# Substitutions in a minibinder against acyl-CoA thioesterase

The target was acyl-CoA thioesterase: MPTPVFIKRTVLFGDCDPEGIVYTPRFSYFVLEAVQEALGVWLGGPGLRTLLGFRILPPARAFSLEFLHPVTWDDELTLRVGVSNVGTHSFSFSVEGRLSPDVVAFTASLTQVCVSPDTREVMEVPAQLRALLA

The starting minibinder was: MEEEEDPFEVLFTLEQFANFRRRFREAFRERYPRLSPRMRERIRRIMRRMDREFERFRRRERENGDEFIPIPRYVYREYQRALYELLRANQ

In silico complex, binder last:
């Protein structure tokens, strides 16, 4: 597994609901955008474009979030993005968002499946991609 | 969102940034005969910027114990696009 990638996301007023707490769907954008940047670090190119270069389409198969502590504007989230698993046809990411070394605000997981752009059927994770993620 | 303010920063460790910088240098060396003069200058400019960022990070690590070098997302994406183009130079 490659070294985890860390992302800092400053929480904006516009991320929050009227009570000043991050609007729940915004966390999905934090996670998906962080995964895209981490892929760029591990693969050595723009994350999605580089994935497509392995001749796969990577639709999401599963995405989960667990919320552990409220987050408000001007908080700084540190997102730790790692590869948690590389299966035969899929690869998974784990994301942990912290407000401080002692406070975990949320955790997330994302599983993507390799689909052939030609046949639109599930395919094996290409060997070169497996080598970069495993 | 415009490039002047982006709430996302990629936090590189020394090893991660060194690896990324090394990929640029290796790709540039390997592809050099096939690159246009304009592309050669673009890649050199990016490598010089990375060298300055790396040196600044090493100084901060020694002086303050900083664990990460923060790179704004739009800067990092500029580097990624350039590397991608460099690796495709002879298609």
């Amino acid at each position: 597994m490659p070294t985890p990638v860390f992302i800092k996301r400053t929480v904006l007023f516009g991320d929050c609901d009227p009570e000043g707490i991050v609007y729940t769907p915004r966390f999905s954008y934090f996670v998906l955008e962080a995964v895209q940047e981490a892929l760029g670090v591990w693969l050595g190119g723009p994350g999605l474009r580089t994935l497509l270069g392995f001749r796969i389409l990577p639709p999401a198969r599963a995405f989960s979030l667990e919320f552990l502590h409220p987050v408000t504007w001007d908080d700084e989230l540190t997102l730790r993005v790692g590869v948690s698993n590389v299966g035969t046809h899929s690869f998974s990411f784990s994301v942990e968002g912290r407000l401080s070394p002692d406070v975990v605000a949320f955790t997330a997981s994302l599983t993507q499946v390799c689909v052939s752009p030609d046949t639109r059927e599930v395919m094996e994770v290409p060997a070169q991609l497996r080598a970069l993620l495993a | 969102m415009e490039e002047e303010e982006d709430p996302f920063e990629v936090l590189f460790t020394l090893e991660q940034f060194a690896n990324f910088r090394r990929r640029f240098r290796e790709a540039f060396r390997e592809r050099y005969p096939r690159l246009s003069p304009r592309m050669r200058e673009r890649i050199r400019r990016i490598m010089r910027r990375m060298d300055r960022e790396f040196e600044r990070f090493r100084r901060r690590e020694r002086e303050n114990g900083d664990e990460f070098i923060p790179i704004p997302r739009y800067v990092y994406r500029e580097y990624q696009r350039a590397l991608y183009e460099l690796l495709r130079a002879n298609q």

Every structure and binding outcome described here came from computation, not from experiment.

## Phenylalanine 8 to arginine, arginine 73 to aspartate, glutamine 80 to phenylalanine, tyrosine 84 to isoleucine

This mutant was strongly disfavored by the calculation relative to the starting design, which remained the baseline. The binder's Phe8 had rested against target Ile7, Arg9, Phe30, Glu33 and Ala34. In binder helix 3, Arg73 had formed a salt bridge with target Glu33, while Gln80 and Tyr84 had covered target Pro46.

The mutant could not be placed reliably. Putting a charge in a partly nonpolar site and an acid opposite a glutamate were both plausible causes.

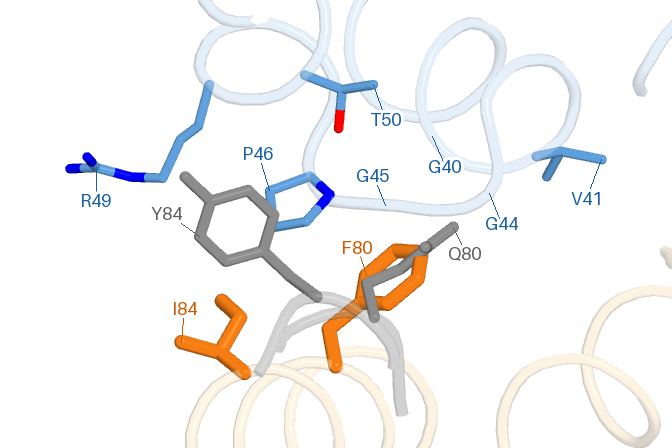
Glutamine 80 to phenylalanine and tyrosine 84 to isoleucine near target Gly40, Pro46 and Arg49, with old side chains gray, new ones orange and target residues blue. These views use one predicted model apiece and draw its polar contacts as dashes; the text counts only contacts that most of the models share.

## Glutamate 9 to leucine, leucine 11 to methionine, arginine 73 to histidine, leucine 87 to alanine

The predicted effect was negative. On the binder's strand, Leu9 and Met11 preserved the backbone hydrogen bonds to target Lys8 and Phe6, but the salt bridge to Lys8 disappeared. Binder His73 hydrogen-bonded to target Glu37 instead of pairing with Glu33, and Ala87 lost a marginal contact with target Gly44. Weaker charge pairing may have contributed.

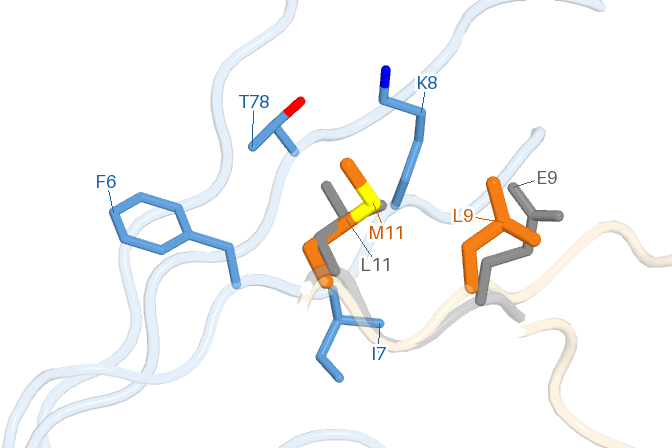
Leucine 11 to methionine and glutamate 9 to leucine beside target Phe6, Ile7 and Lys8.

## Phenylalanine 12 to tyrosine, arginine 73 to leucine, glutamine 80 to histidine, leucine 83 to glutamate

By the model, this mutant was far less likely to bind. In the baseline, binder Phe12 touched target Val41, while binder Gln80 and Leu83 lay along the target's Gly44 to Pro46 loop. No dependable complex emerged, perhaps because Leu73 could not form a salt bridge and Glu83 brought charge to an uncharged surface.

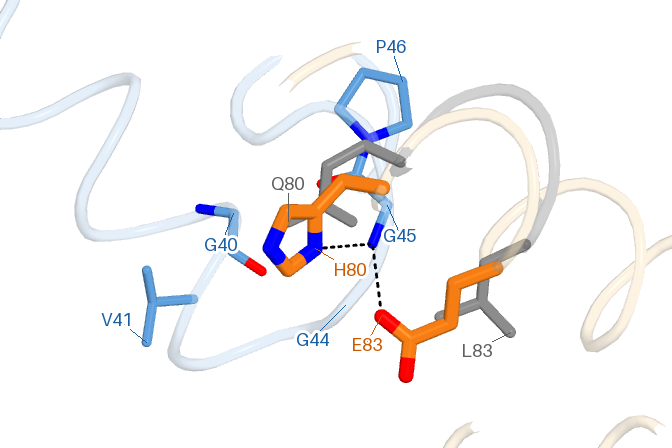
Glutamine 80 to histidine and leucine 83 to glutamate near target Gly40, Gly44 and Pro46.

## Proline 7 to serine, phenylalanine 12 to threonine, arginine 23 to tyrosine, arginine 81 to tyrosine

The combination underperformed badly in silico. Binder Pro7 had nestled against target Arg9, Thr10 and Leu12, and binder Arg23, in helix 1, had hydrogen-bonded to the backbone of target Leu43. Binder Arg81 had only grazed target Pro46. Small polar residues at 7 and 12 may have sacrificed packing, but the mutant's position was too uncertain to tell.

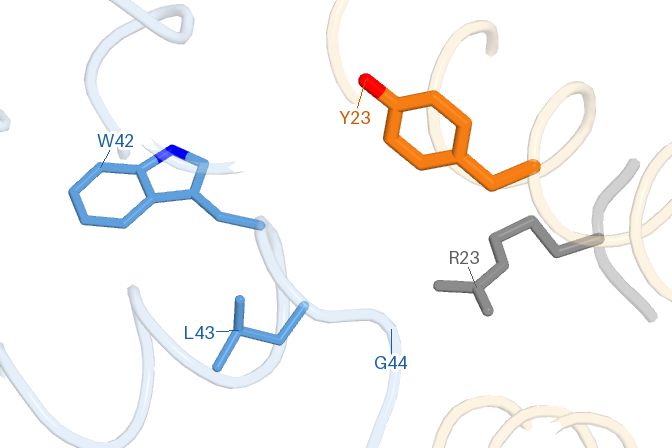
Arginine 23 to tyrosine near target Trp42, Leu43 and Gly44.

## Proline 7 to glutamine, leucine 87 to phenylalanine

This pair was predicted to be highly deleterious. Glutamine replaced a rigid ring just before the binder's strand, and phenylalanine added bulk where binder Leu87 had scarcely reached target Gly44. Without a trustworthy bound structure, the contacts could not explain the loss.

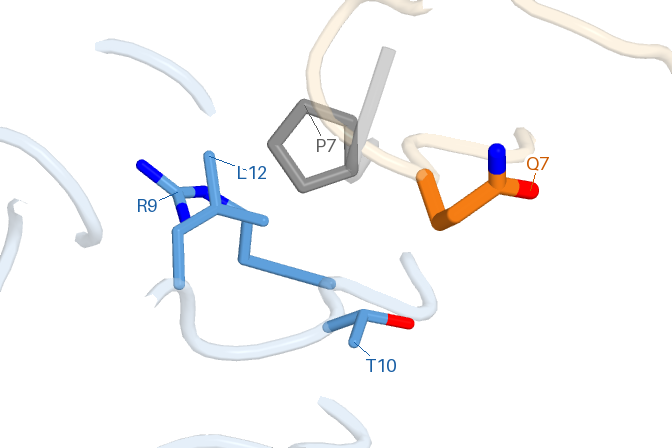
Proline 7 to glutamine beside target Arg9, Thr10 and Leu12.

## Proline 7 to glutamine, phenylalanine 8 to lysine, glutamate 9 to arginine, glutamine 16 to valine

The calculation heavily disfavored this mutant and found no convincing arrangement for it. Binder Lys8 and Arg9 would have brought positive charges toward the target's own Lys8 and Arg9, suggesting repulsion. Valine also could not reproduce the hydrogen bond from binder Gln16 to the backbone of target Pro4.

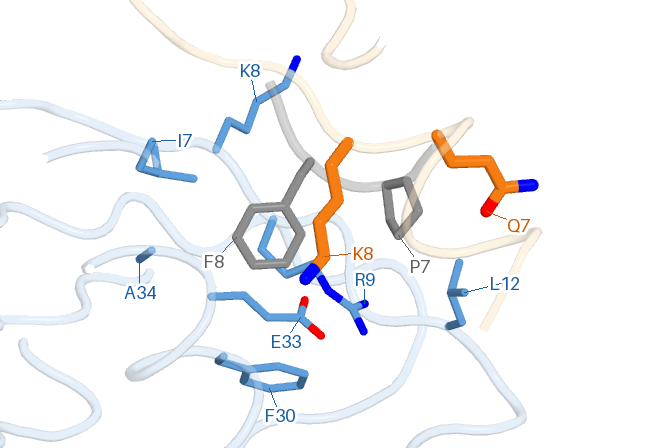
Phenylalanine 8 to lysine and proline 7 to glutamine, overlaid on the baseline pose, near target Ile7, Arg9, Leu12 and Phe30.

## Proline 7 to histidine

This substitution was predicted to be beneficial and entered the baseline. Like proline, binder His7 contacted target Arg9, Thr10 and Leu12 and made a backbone hydrogen bond with Thr10. Elsewhere, binder Phe8 shifted from target Ala34 to Glu37, and binder Arg73 gained a salt bridge with that glutamate, although packing loosened at binder Glu9 and Leu83.

A ring may suit this loop position, since serine and glutamine had appeared in disfavored mutants, but neither was tested alone.

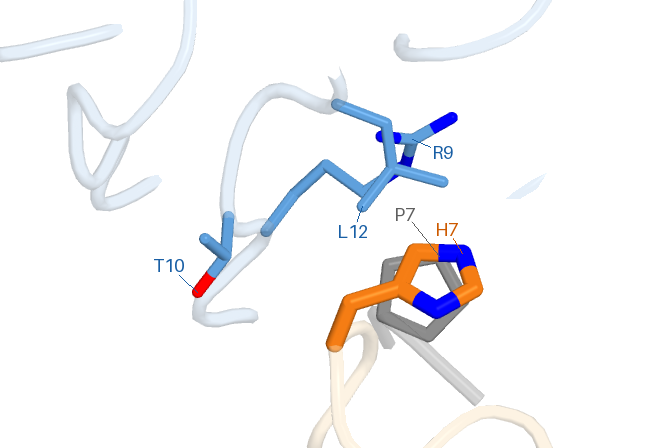
Proline 7 to histidine beside target Arg9, Thr10 and Leu12.

## Leucine 83 to phenylalanine

The mutant underperformed the new baseline in silico. Phenylalanine made fuller contact with target Gly44 than leucine had, but binder Arg73 lost its packing and salt bridge with target Glu33. The larger ring may have nudged helix 3, gaining a local contact at the expense of a more valuable one.

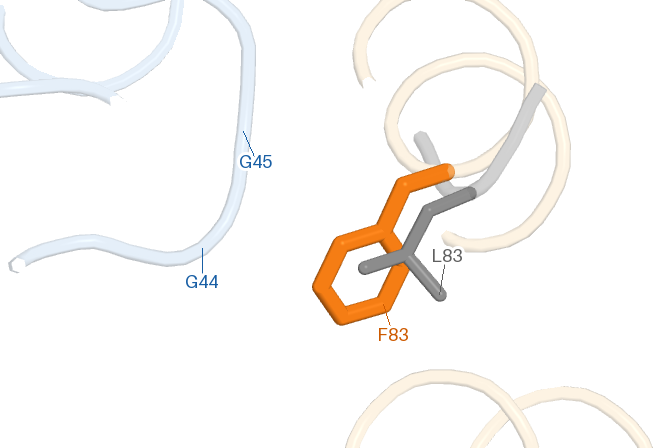
Leucine 83 to phenylalanine beside target Gly44 and Gly45.

## Phenylalanine 8 to glutamate, arginine 23 to phenylalanine

Here the predicted effect was strongly negative. Binder Phe8 had been sitting among target Ile7, Arg9, Glu33 and Glu37, with binder Arg23 against target Gly44. The mutant had no reliable placement, possibly because it exchanged an aromatic ring for an acid beside the target's glutamates.

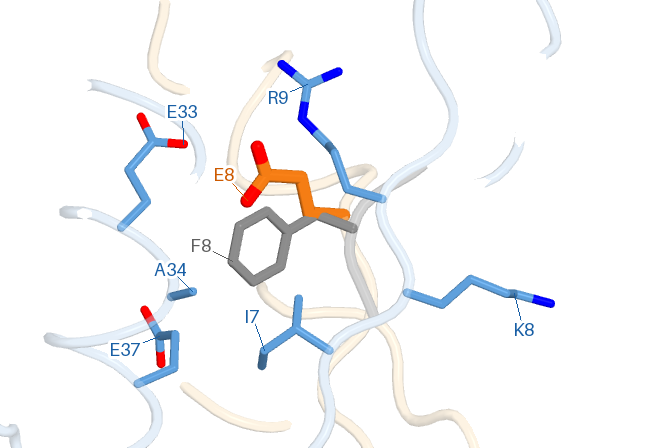
Phenylalanine 8 to glutamate, overlaid on the baseline pose, near target Ile7, Arg9, Glu33 and Glu37.

## Phenylalanine 8 to lysine, arginine 23 to histidine

The model judged this mutant much less likely to bind and could not settle on a complex. Lysine might have complemented target Glu33 and Glu37, yet both charges had now fared poorly at binder position 8. That pointed to a need for nonpolar packing, though losing binder Arg23 could also have mattered.

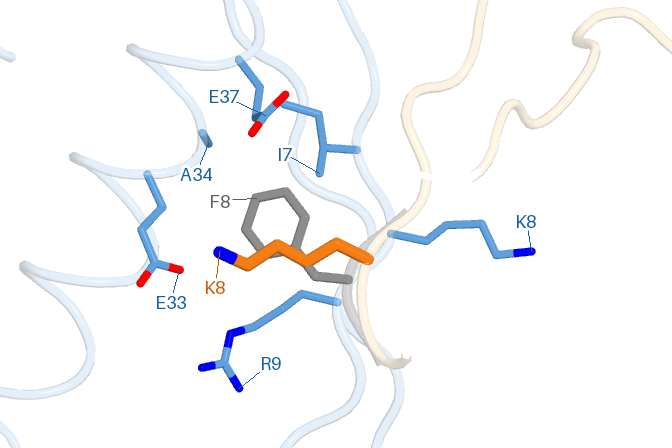
Phenylalanine 8 to lysine near target Ile7, Arg9, Glu33 and Glu37.

## Glutamine 80 to leucine, arginine 81 to serine

The calculation favored this pair, and both substitutions were carried forward. Binder Leu80 gave up glutamine's hydrogen bond to the backbone of target Gly40 but still covered Gly40, Gly45 and Pro46. Binder Ser81 dropped arginine's faint contact with target Pro46. Nearby, binder Tyr76 gained a hydrogen bond to the backbone of target Glu37 and packing against Gly40, while binder Leu83 settled onto target Gly44.

Leucine plausibly suited this glycine and proline surface, letting the helix sit more snugly, but its effect was not separated from serine's.

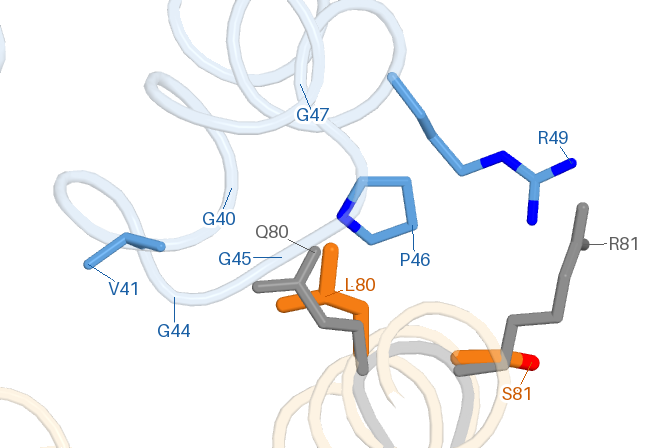
Glutamine 80 to leucine and arginine 81 to serine near target Gly40, Gly45 and Pro46.

## Glutamate 9 to tyrosine

This substitution was predicted to be neutral and was not retained. Binder Tyr9 kept the backbone hydrogen bond with target Lys8 and replaced the salt bridge with packing, while binder Arg73 lost its bridge to target Glu37. A negative charge at position 9 appeared dispensable.

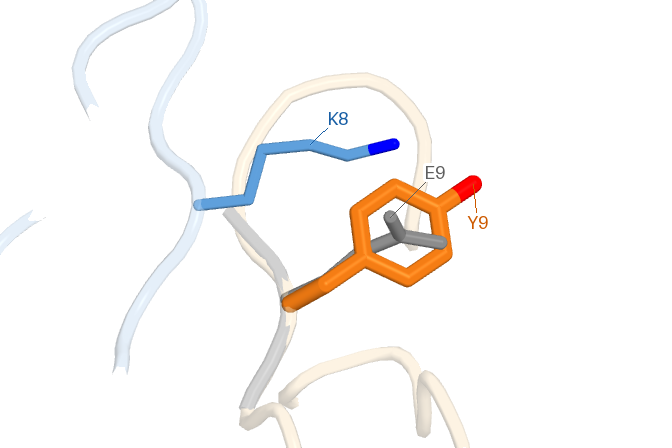
Glutamate 9 to tyrosine beside target Lys8.

## Glutamate 9 to glutamine, arginine 56 to glutamate

In silico, this mutant roughly matched the baseline, which stayed unchanged. Binder Gln9 maintained the backbone pairing with target Lys8 and traded the salt bridge for a hydrogen bond and packing, apparently an even exchange. Position 56, in binder helix 2, made no lasting target contact with either side chain.

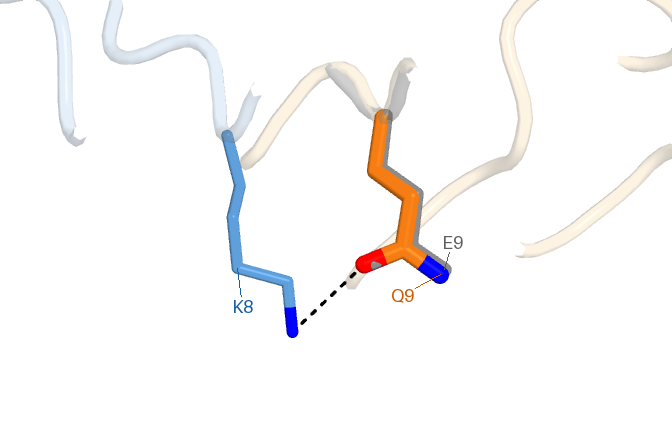
Glutamate 9 to glutamine beside target Lys8.

## Glutamate 9 to aspartate, arginine 23 to leucine, phenylalanine 68 to tyrosine, tyrosine 84 to aspartate

Together these were predicted to be deleterious. Binder Asp9 still paired with target Lys8, and binder Tyr68 still touched target Phe6. However, Leu23 lost arginine's hydrogen bond to the backbone of target Leu43.

Binder Asp84 formed a salt bridge with target Arg49, but binder Arg88 now lay near that same positive charge, and binder Arg73 lost its bridge to target Glu33. These costs may have outweighed the new pairing.

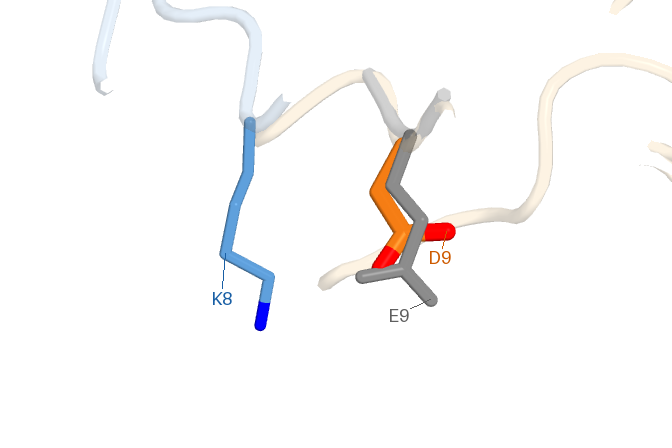
Glutamate 9 to aspartate beside target Lys8.

## Glutamate 9 to glutamine, leucine 14 to proline, isoleucine 43 to valine, tyrosine 76 to asparagine

This mutant outperformed the baseline in silico and replaced it. Binder Tyr76 had spread across target Glu37, Gly40 and Val41, whereas Asn76 simply hydrogen-bonded to Glu37. Binder Val10 now reached target Glu37, and binder Tyr84 extended onto target Gly45 and Thr50, although binder Gln16 and Arg73 lost some interactions.

Binder Gln9 again hydrogen-bonded to target Lys8, while positions 14 and 43 stayed off the interface. Since Gln9 had appeared in a neutral mutant, the gain perhaps came from a closer fit around the smaller Asn76, or indirectly from Pro14 or Val43.

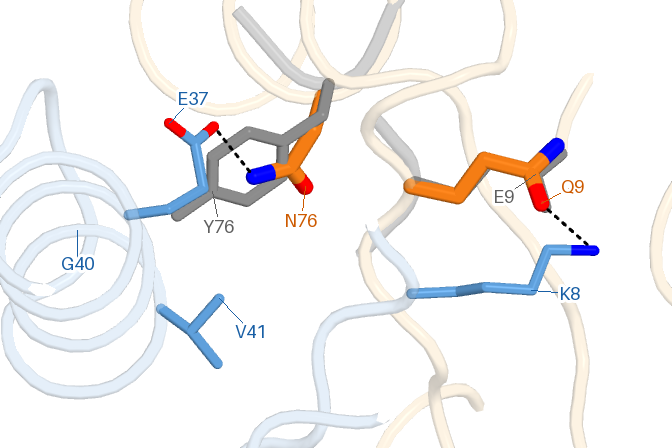
Glutamate 9 to glutamine and tyrosine 76 to asparagine near target Lys8, Glu37, Gly40 and Val41.

## Glutamine 9 to glycine, valine 10 to isoleucine, arginine 73 to lysine, tyrosine 84 to phenylalanine

The predicted effect was large and negative. Binder Ile10 retained valine's contacts, but Gly9 kept only its backbone bond to target Lys8. Binder Lys73 lost the salt bridge to target Glu33, and Phe84 no longer touched target Arg49. Target Glu37 also lost its polar links to binder Asn76 and Arg77. Modest losses may have added up, with flexible glycine possibly weakening the strand.

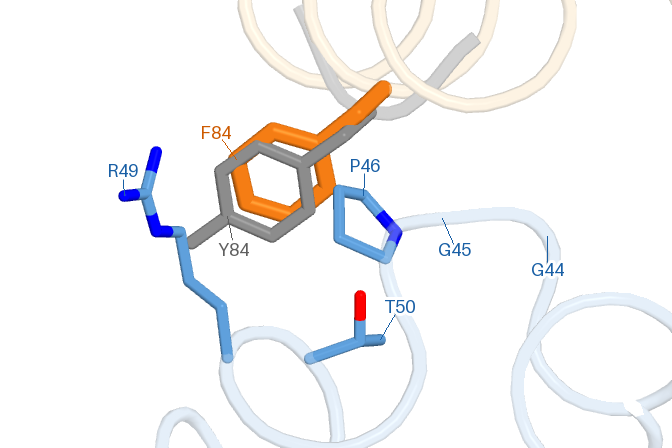
Tyrosine 84 to phenylalanine near target Gly45, Pro46, Arg49 and Thr50.

## Arginine 23 to alanine, glutamate 85 to aspartate

By the model, this pair made binding less likely. Alanine removed the hydrogen bond from binder Arg23 to the target backbone, by then at Val41. Contacts from binder Val10 to target Glu37 and from binder Tyr84 to target Thr50 also vanished. Binder position 85 had no persistent contact before or after, making the missing arginine the likelier cause.

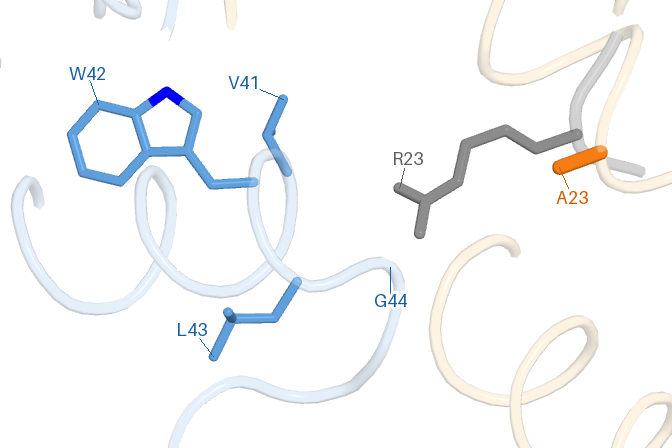
Arginine 23 to alanine near target Val41, Trp42, Leu43 and Gly44.

## Phenylalanine 8 to asparagine, phenylalanine 12 to tyrosine, glutamate 30 to glutamine, arginine 88 to glutamine

This mutant was sharply disfavored by the calculation. Where binder Phe8 had pressed against target Ile7, Glu33 and Glu37, asparagine only brushed target Lys8 and Arg9. Binder Leu11 also lost contact with target Ile7. Binder Tyr12 still met target Val41, and binder positions 30 and 88 remained outside the interface, so the lost ring at position 8 seemed the best explanation.

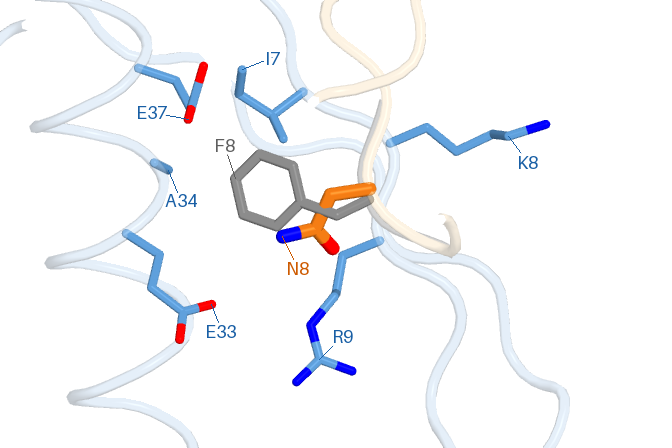
Phenylalanine 8 to asparagine near target Ile7, Lys8, Arg9, Glu33 and Glu37.

## The final design and the target's preferences

The best design combined proline 7 to histidine, glutamate 9 to glutamine, leucine 14 to proline, isoleucine 43 to valine, tyrosine 76 to asparagine, glutamine 80 to leucine and arginine 81 to serine. It far outperformed the starting design in silico, with a confidently predicted interface.

Its sequence was: MEEEEDHFQVLFTPEQFANFRRRFREAFRERYPRLSPRMRERVRRIMRRMDREFERFRRRERENGDEFIPIPRYVNREYLSALYELLRANQ

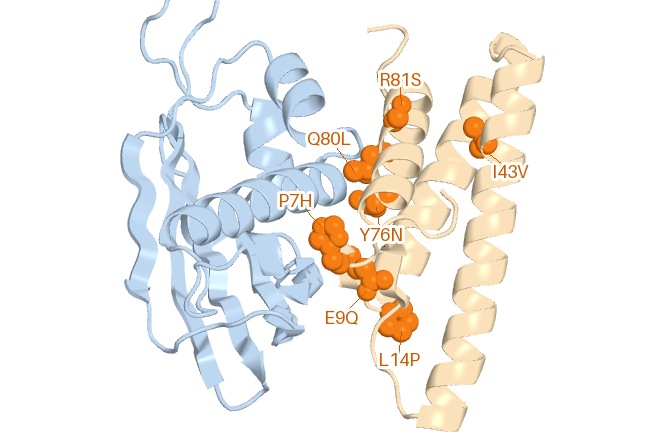
The whole final complex, with the target pale blue, the binder pale orange and side chains that differ from the start as orange spheres.

The predictions favored a binder whose residues 7, 9 and 11 paired backbone to backbone with target Thr10, Lys8 and Phe6. Along that stretch they preferred histidine at 7 and phenylalanine at 8, with nonpolar side chains retained at 10 to 12. Position 9 accepted glutamate, glutamine or tyrosine.

On the binder's helices, the favored design used Arg73, Asn76 and Arg77 to meet the acidic patch of target Glu33 and Glu37, and the long Arg23 to reach the target backbone. Binder Leu80, Leu83 and Tyr84 covered the glycine-rich surface around target Pro46.

The calculations argued against phenylalanine at binder position 83. They also disfavored every mutant that put a charged or polar residue at 8 or replaced Phe12, Arg23, Arg73 or Tyr84, although those substitutions always came with others.